Client: The target is a SnoaL-like domain-containing protein from Xylariales, possibly just one domain of it: MSTMTTSTLLHDRLDSLYEVWQSLSPGSSSEDFKAFADFFSQDCTAWLLSMREHETPSIGRSGVIEGIQTAIQDSQIKARRVLKRFTDVTGSTISCEMQNSLTVHGKPLDPLYETAVVAFNDQGFITDFKLYSCRSAIVAIIQDVTGVGPYERHNECHKL

The starting design is a 64-residue minibinder: GEESIEELVARLMKQAEKYSEAVRQGLKRFFEEAKGMSPAEYNRVLRLLLAFPDDAKRFLRRFQ

Computed backbone of the complex, before any changes:
């Protein structure tokens, strides 16, 4: 009951963040993107596209606004199914395994398995957000649509 | 400033006047179950419930 109650509230906060994320599209207003960023602390660090060596994180609420706007241009979350929830021994860091359904440049991608690891401050704002997923399918779809990408051109876009 | 647990409870009860009957019943049950919480966790939970009304309503409905 006791430590479990804080954990439940923080997991509810993360679910609420994803509800906002699922509502976002390229046509969303600046207020909608700000509502996403309002879940984060002013000094946050956020890896919204996944942890990658060449990616710089979004820093602070202004960075999160820019980061989510960028993420939404390439893909939108159509459905999210939480598979498992974890909380660390301190109760301030949680993680969530999920099965997501995305649209990537108008093309469906389902399922995409992702894990979020999220740290909260004492006020309930996100201070650190790390998304882990294999982005190869997302990148392949972007390459198929745009003609630009890192994969060899054995597929249909240039030979057929 | 540093608010006591009594002050946080009073603020939460005042905020909850705007909530549905189902949520207010959940709040009553939450207070009964909170008797088993450490003061530190109770303080943290109260602050979270105050800060995030939509999450608070969702959480408190589960105490019905």
């Amino acid at each position: 009951m006791s430590t479990m109650t804080t954990s439940t509230l923080l997991h509810d906060r993360l679910d609420s963040l994803y509800e906002v994320w699922q509502s976002l599209s390229p046509g969303s207003s600046s207020e909608d993107f700000k509502a996403f960023a309002d879940f984060f602390s002013q000094d946050c660090t956020a890896w919204l596209l996944s942890m990658r060596e060449h990616e710089t994180p979004s820093i602070g609420r202004s960075g999160v606004i820019e980061g989510i706007q960028t993420a939404i241009q390439d893909s939108q979350i159509k459905a999210r199914r939480v598979l498992k929830r974890f909380t660390d021994v301190t109760g301030s860091t949680i993680s969530c395994e999920m099965q997501n359904s995305l649209t990537v440049h108008g093309k469906p991608l389902d399922p995409l398995y992702e894990t979020a690891v999220v740290a909260f401050n004492d006020q309930g704002f996100i201070t650190d957000f790390k998304l882990y997923s294999c982005r190869s399918a997302i990148v392949a779809i972007i390459q198929d649509v745009t003609g630009v990408g890192p994969y060899e051109r054995h597929n249909e876009c240039h030979k057929l | 400033g540093e608010e006591s647990i009594e002050e946080l409870v009073a603020r939460l009860m005042k905020q909850a006047e705007k909530y549905s009957e189902a949520v207010r019943q959940g709040l009553k049950r939450f207070f009964e179950e909170a008797k088993g919480m450490s003061p530190a966790e109770y303080n943290r939970v109260l602050r979270l419930l105050l800060a995030f009304p939509d999450d608070a309503k969702r959480f408190l409905r589960r105490f019905q």

Where does it sit?

Consultant: Along the target's N-terminal helix and a neighboring patch from Asp122 to Phe125. The binder's Val45, Leu48, Leu49 and Phe59 gather around target Leu9, and its Phe52 lies between target Arg13 and that patch. Binder Asp55, Arg58 and Arg62 form salt bridges with target Arg13, Glu19 and Asp12, respectively. All structures and outcomes here come from computation, not experiment. Each step is compared with the template, the best design so far.

Client: Does changing glutamate 41 to serine compromise recognition of the target?

Consultant: Yes, predicted recognition suffers. Glu41, in the binder's third helix, rests against target Ser2 and hydrogen-bonds to Thr6. Serine, probably too short to reach, keeps neither contact, and binder Met37 also loses target Thr5. The template stays.

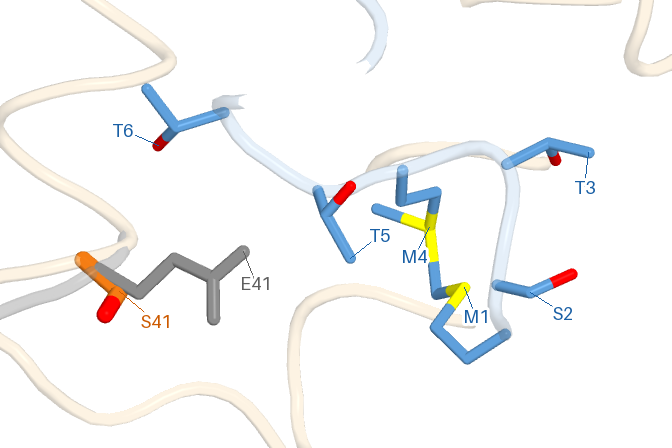
Glutamate 41 to serine near target Ser2, Thr5 and Thr6, with the old side chain gray, the new one orange and target residues blue. These views use one predicted model apiece and draw its polar contacts as dashes; a bond that most other predictions lack is treated as absent in the text.

Client: What's the verdict on alanine 51 to glutamate with phenylalanine 59 to proline?

Consultant: Very unfavorable: much weaker predicted binding, with no reliable placement of the binder. Ala51 has no steady contact, but Phe59 covers target Thr5, Thr8 and Leu9. Proline removes that ring and may distort the fourth helix, though the two changes aren't separated.

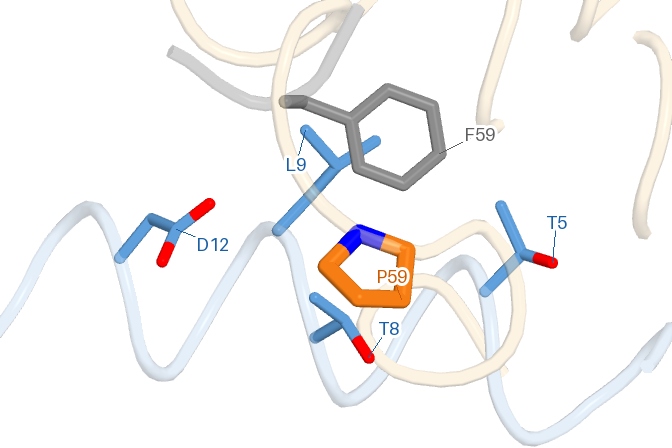
Phenylalanine 59 to proline, overlaid on the template's pose, beside target Thr5, Thr8 and Leu9.

Client: Does aspartate 54 to lysine do anything to binding at all?

Consultant: Yes, it strengthens predicted binding. Asp54, in the fourth helix, has no steady partner, whereas lysine forms a salt bridge with target Glu19. A longer, positive side chain appears to suit this acidic spot. Lys54 joins the template.

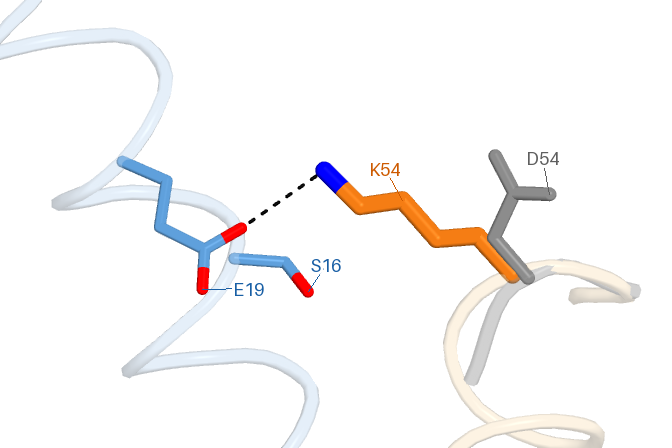
Aspartate 54 to lysine beside target Ser16 and Glu19.

Client: Does phenylalanine 52 to tyrosine compromise recognition?

Consultant: Yes, modelled recognition is poorer. From its loop, Phe52 contacts target Arg13, Gln123, Gly124 and Phe125. Tyrosine gains a hydrogen bond to the Gln123 backbone but loses Phe125, apparently a poor trade.

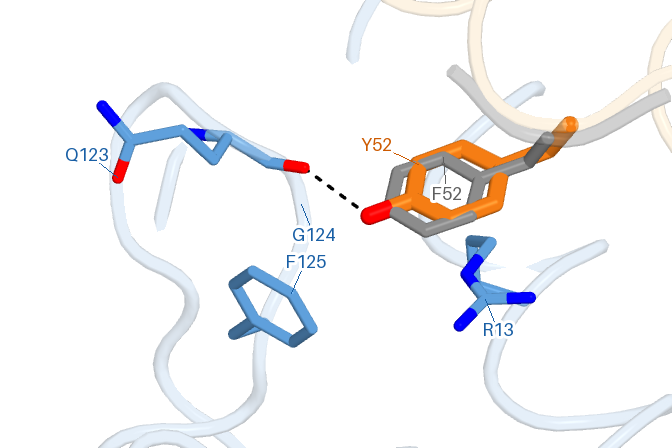
Phenylalanine 52 to tyrosine among target Arg13, Gln123, Gly124 and Phe125.

Client: What's the verdict on phenylalanine 30 to tryptophan with alanine 51 to lysine?

Consultant: Favorable: stronger computed binding. Neither original residue has a steady contact. Now Trp30 reaches from the second helix to target Met4, and Lys51, in the third, lies against target Gln123 and Phe125, although binder Val45 loses target Leu9. Both larger side chains plausibly bury more surface, so neither gets sole credit. Both enter the template.

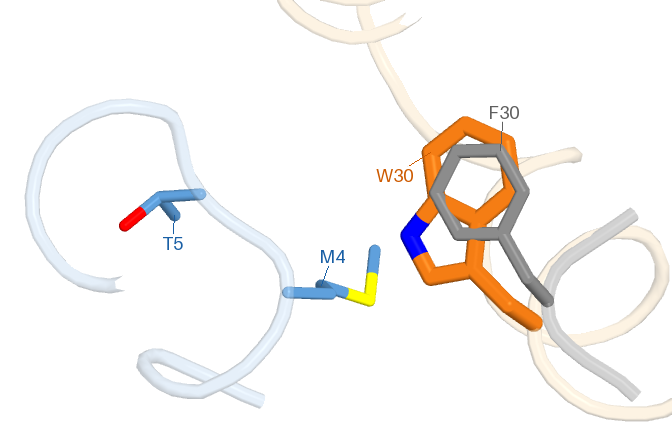
Phenylalanine 30 to tryptophan near target Met4 and Thr5.

Client: Do lysine 51 to glutamine and phenylalanine 52 to tryptophan do anything to binding?

Consultant: Yes, together they're predicted to weaken it. Gln51 only grazes target Gln123 and Phe125. Trp52 keeps target Arg13, Gly124 and Phe125 but exchanges packing against Gln123 for a hydrogen bond to its backbone. Binder Arg58 also stops resting on target Asp12. Looser packing may be the cost.

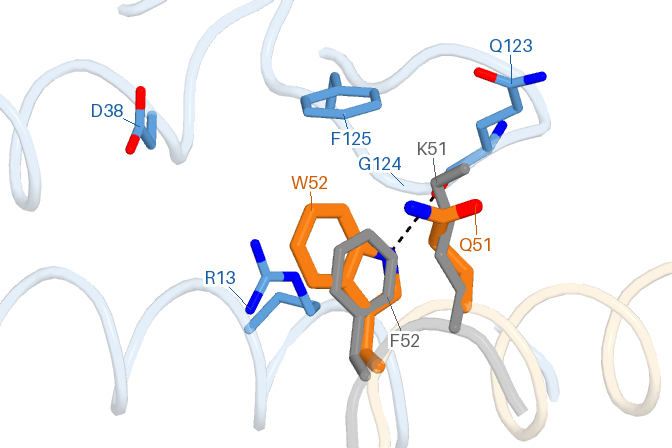
Lysine 51 to glutamine and phenylalanine 52 to tryptophan near target Arg13, Gln123 and Phe125.

Client: Is recognition compromised by arginine 44 to threonine with aspartate 55 to tyrosine?

Consultant: Yes, severely in the prediction, which finds no dependable binding arrangement. In the template, Arg44 leans on target Thr6, while Asp55 pairs with target Arg13 and hydrogen-bonds to Ser16. Replacing that compact acid with a bulky neutral ring is a plausible cause, but Thr44 may contribute.

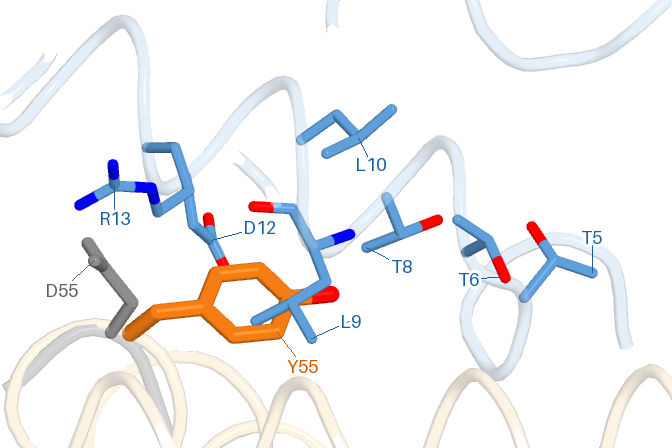
Aspartate 55 to tyrosine, overlaid on the template's pose, near target Leu9, Asp12 and Arg13.

Client: What's the verdict on arginine 44 to tryptophan with phenylalanine 59 to isoleucine?

Consultant: Unfavorable: far weaker expected binding. Trp44 keeps target Thr6 and adds Asp122, including a backbone hydrogen bond. Ile59 keeps target Thr8 and Leu9 but swaps Met4 for Asp12. The binder shifts, its Phe52 leaves target Phe125, and its Glu41 and Arg58 lose hydrogen bonds to the target backbone. The new contacts seem to come at the wider interface's expense.

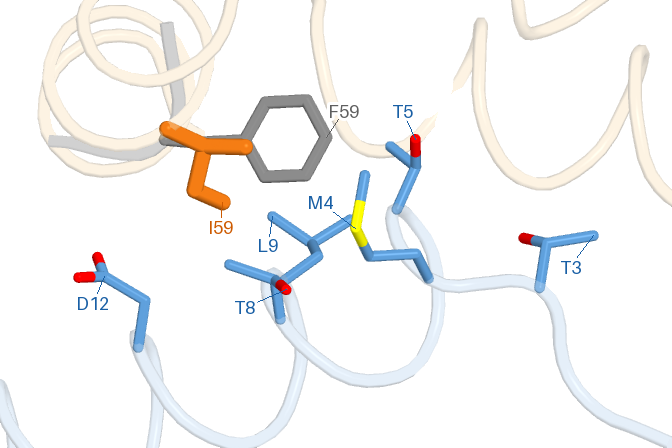
Phenylalanine 59 to isoleucine beside target Met4, Thr8, Leu9 and Asp12.

Client: Does arginine 44 to valine with lysine 51 to glutamate affect binding at all?

Consultant: Yes, it greatly weakens modelled binding. Val44 gives up target Thr6 and only brushes Asp122, while Glu51 hardly reaches target Gln123 and Phe125. Two long, positive side chains go at once, so lost packing, altered charge or both could be responsible.

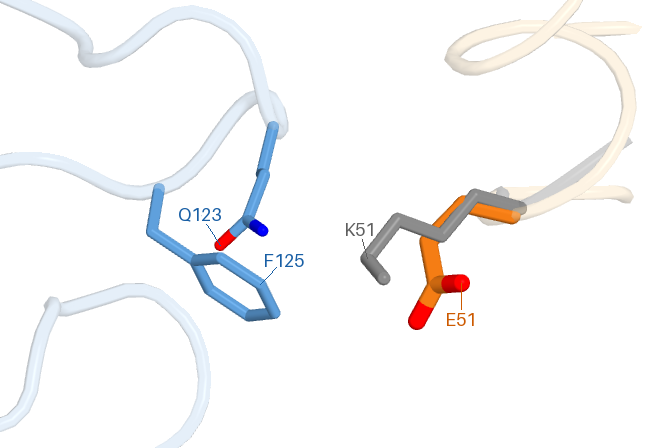
Lysine 51 to glutamate beside target Gln123 and Phe125.

Client: Do alanine 34 to glutamine and arginine 58 to valine compromise recognition?

Consultant: Yes, computed recognition declines. Gln34 loses alanine's faint touch on target Met4. Val58 still meets target Asp12, but lacks arginine's hydrogen bond to that backbone and its salt bridge to Glu19. Other contacts rearrange, with gains at target Ser2 and Thr5 and losses at Thr6 and Gln123. The missing polar links may matter most.

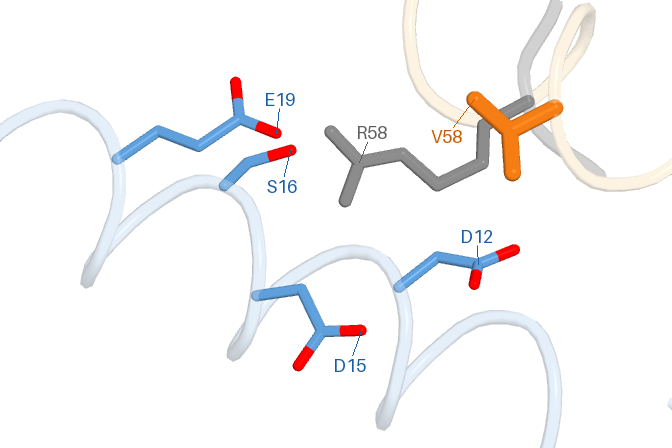
Arginine 58 to valine near target Asp12, Ser16 and Glu19.

Client: What's the verdict on phenylalanine 52 to tyrosine, now that the template has Trp30 and Lys51?

Consultant: Strongly unfavorable: much weaker predicted binding. Tyr52 and Lys51 both hydrogen-bond to the backbone of target Gln123, but the ring no longer packs against Gln123 or Phe125, and binder Arg58 loses its bond to the target Asp12 backbone. Again, added hydrogen bonds don't appear to make up for phenylalanine's fit.

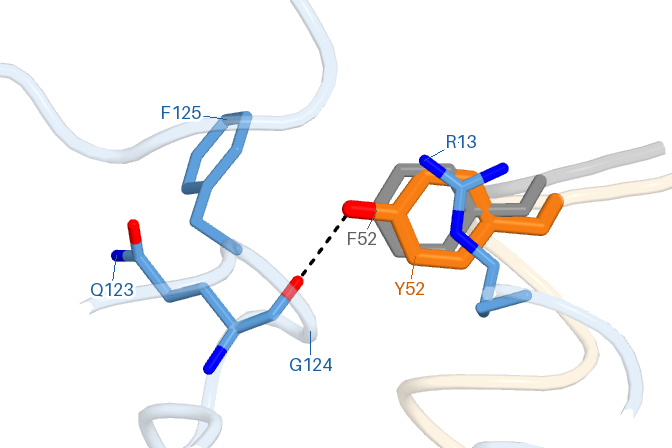
Phenylalanine 52 to tyrosine beside target Arg13 and Gln123 through Phe125.

Client: Do phenylalanine 52 to aspartate and lysine 54 to tyrosine do anything to binding?

Consultant: Yes, predicted binding falls sharply, and the binder's position becomes uncertain. The pair removes both the ring against target Arg13 and Phe125 and a charge paired with target Glu19. Either loss could hurt.

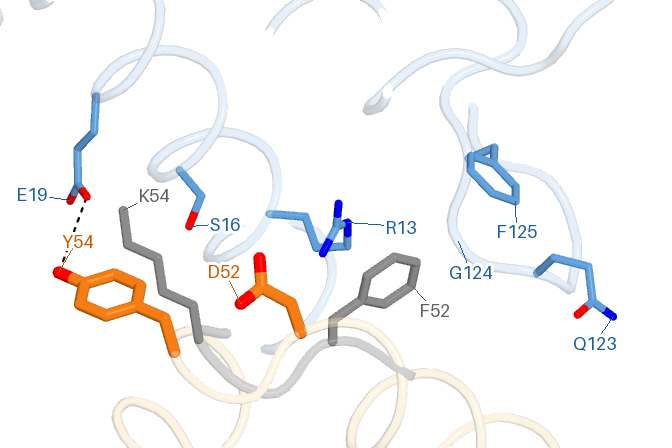
Phenylalanine 52 to aspartate and lysine 54 to tyrosine near target Arg13, Glu19 and Phe125.

Client: Does phenylalanine 52 to methionine compromise recognition?

Consultant: Yes, badly: the model gives no trustworthy placement. Methionine is hydrophobic but flexible, which suggests that the site between target Arg13 and Phe125 needs phenylalanine's particular flat shape as well as its greasiness.

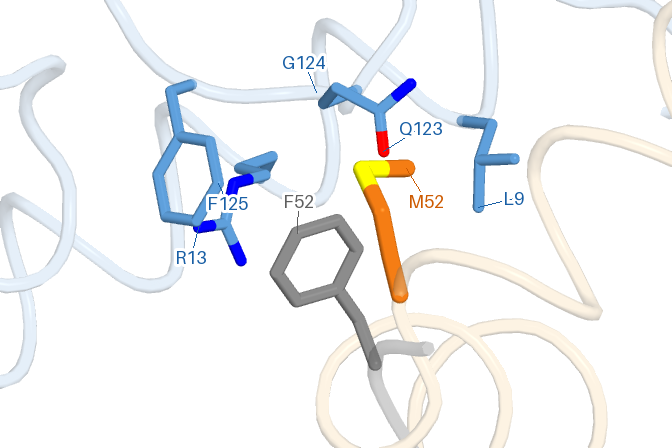
Phenylalanine 52 to methionine near target Leu9, Arg13 and Phe125.

Client: What's the verdict on arginine 62 to lysine with phenylalanine 63 to leucine?

Consultant: Unfavorable: far weaker computed binding. At the end of the fourth helix, Lys62 preserves the salt bridge to target Asp12, and Leu63 keeps target Met4 while losing Thr3. That small difference doesn't explain so large a drop.

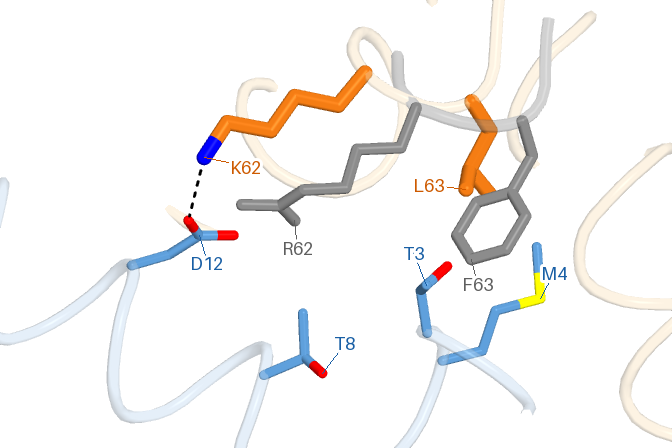
Arginine 62 to lysine and phenylalanine 63 to leucine beside target Thr3, Met4 and Asp12.

Client: Does lysine 18 to serine with glutamate 33 to leucine do anything to binding?

Consultant: Yes, it's expected to strengthen it. Binder position 18, in the first helix, has no steady target contact either way. In the second helix, Glu33 only skims target Met4, whereas leucine settles against it. That nonpolar match is the likelier explanation, though it isn't isolated. Both changes join the template.

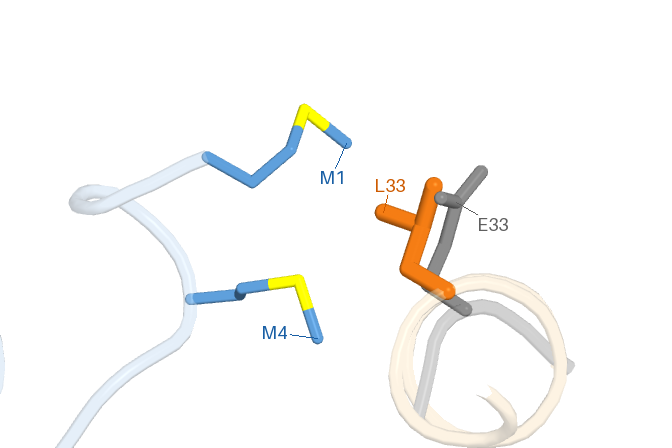
Glutamate 33 to leucine near target Met1 and Met4.

Client: Do leucine 49 to isoleucine and phenylalanine 59 to arginine compromise recognition?

Consultant: Yes, predicted recognition is much worse, with no convincing docked arrangement. Both original residues touch target Leu9, and Phe59 also covers target Met4 and Thr8. Arginine would bring charge into that largely nonpolar patch, and isoleucine's branching may disturb the fit too.

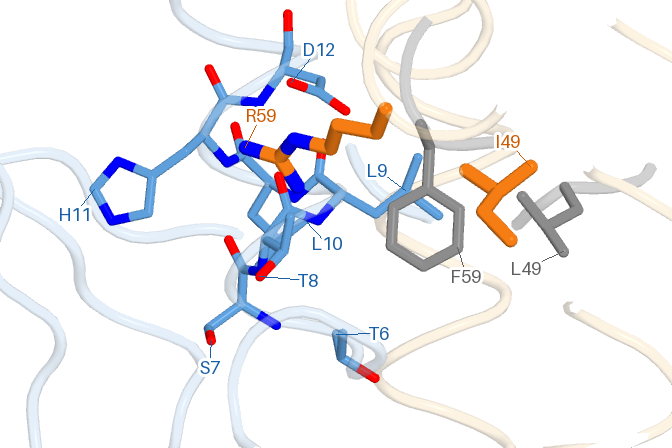
Leucine 49 to isoleucine and phenylalanine 59 to arginine, overlaid on the template's pose, near target Thr8, Leu9 and Asp12.

Client: What's the verdict on arginine 58 to tyrosine?

Consultant: Unfavorable: weaker modelled binding. Arg58 hydrogen-bonds to target Ser16 and the Asp12 backbone and pairs with Glu19. Tyrosine makes only glancing contact with them, suggesting this acidic stretch prefers a long, positive hydrogen-bond donor.

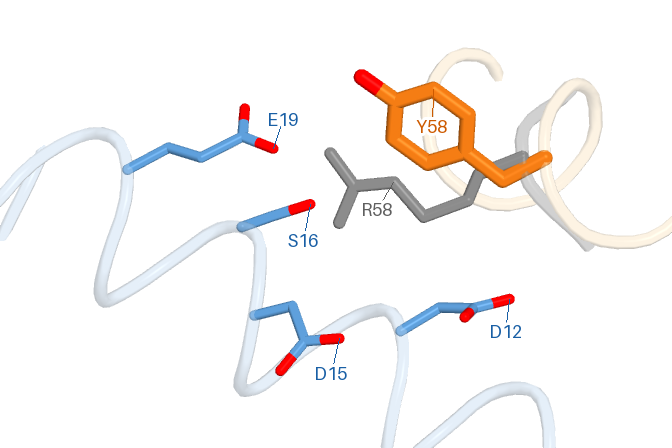
Arginine 58 to tyrosine beside target Asp12, Ser16 and Glu19.

Client: Do leucine 48 to methionine and arginine 58 to glycine affect binding at all?

Consultant: Yes, they greatly weaken predicted binding. Met48, in the third helix, keeps target Leu9 and adds Leu10, but Gly58 loses all of arginine's contacts and may loosen its own helix. That fits the other replacements of Arg58, although methionine's effect is unresolved.

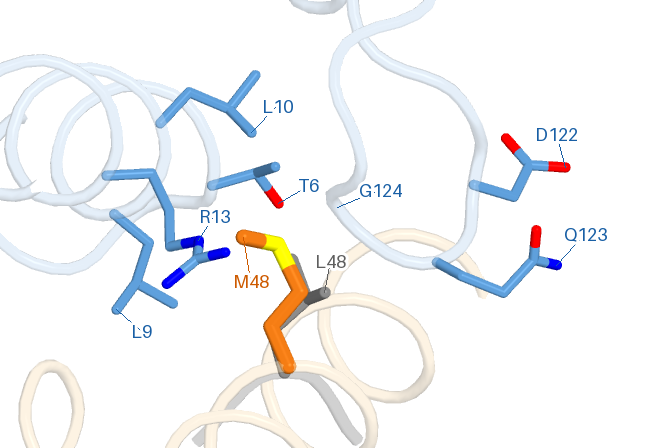
Leucine 48 to methionine near target Leu9, Leu10 and Arg13.

Client: Which design comes out best?

Consultant: The template carrying Ser18, Trp30, Leu33, Lys51 and Lys54. It's predicted to bind far better than the start, with a confidently modelled interface: GEESIEELVARLMKQAESYSEAVRQGLKRWFELAKGMSPAEYNRVLRLLLKFPKDAKRFLRRFQ

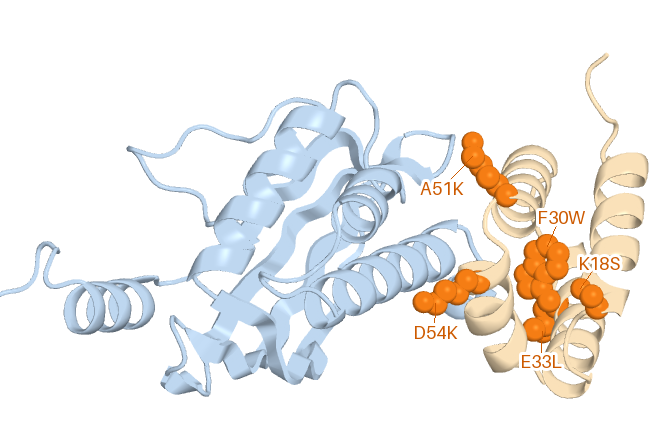
The final complex, with the target pale blue, the binder pale orange and side chains that differ from the start as orange spheres.

Client: So what does this target want from a binder?

Consultant: The predictions favor nonpolar cover for the start of the target's helix: binder Trp30, Leu33, Met37, Phe59 and Phe63 around target Met4, and binder Leu48, Leu49 and Phe59 around target Leu9. They favor phenylalanine at binder position 52, between target Arg13 and Phe125, with the binder's long Lys51 alongside, and binder Glu41 and Arg44 reaching target Thr6.

Further along the helix, they favor complementary charges: binder Asp55 for target Arg13, binder Arg62 for target Asp12, and binder Lys54 and Arg58 for target Glu19.

Single changes argue against replacing the binder's Phe52, even with tyrosine or methionine, shortening Glu41 to serine, or exchanging Arg58 for tyrosine. Paired changes warn, less specifically, against glutamate at 51 and against disturbing Arg44, Asp55, Phe59, or Arg62 and Phe63 together. Overall, the predictions favor giving poorly engaged positions a well-matched partner while preserving the main packing and salt bridges.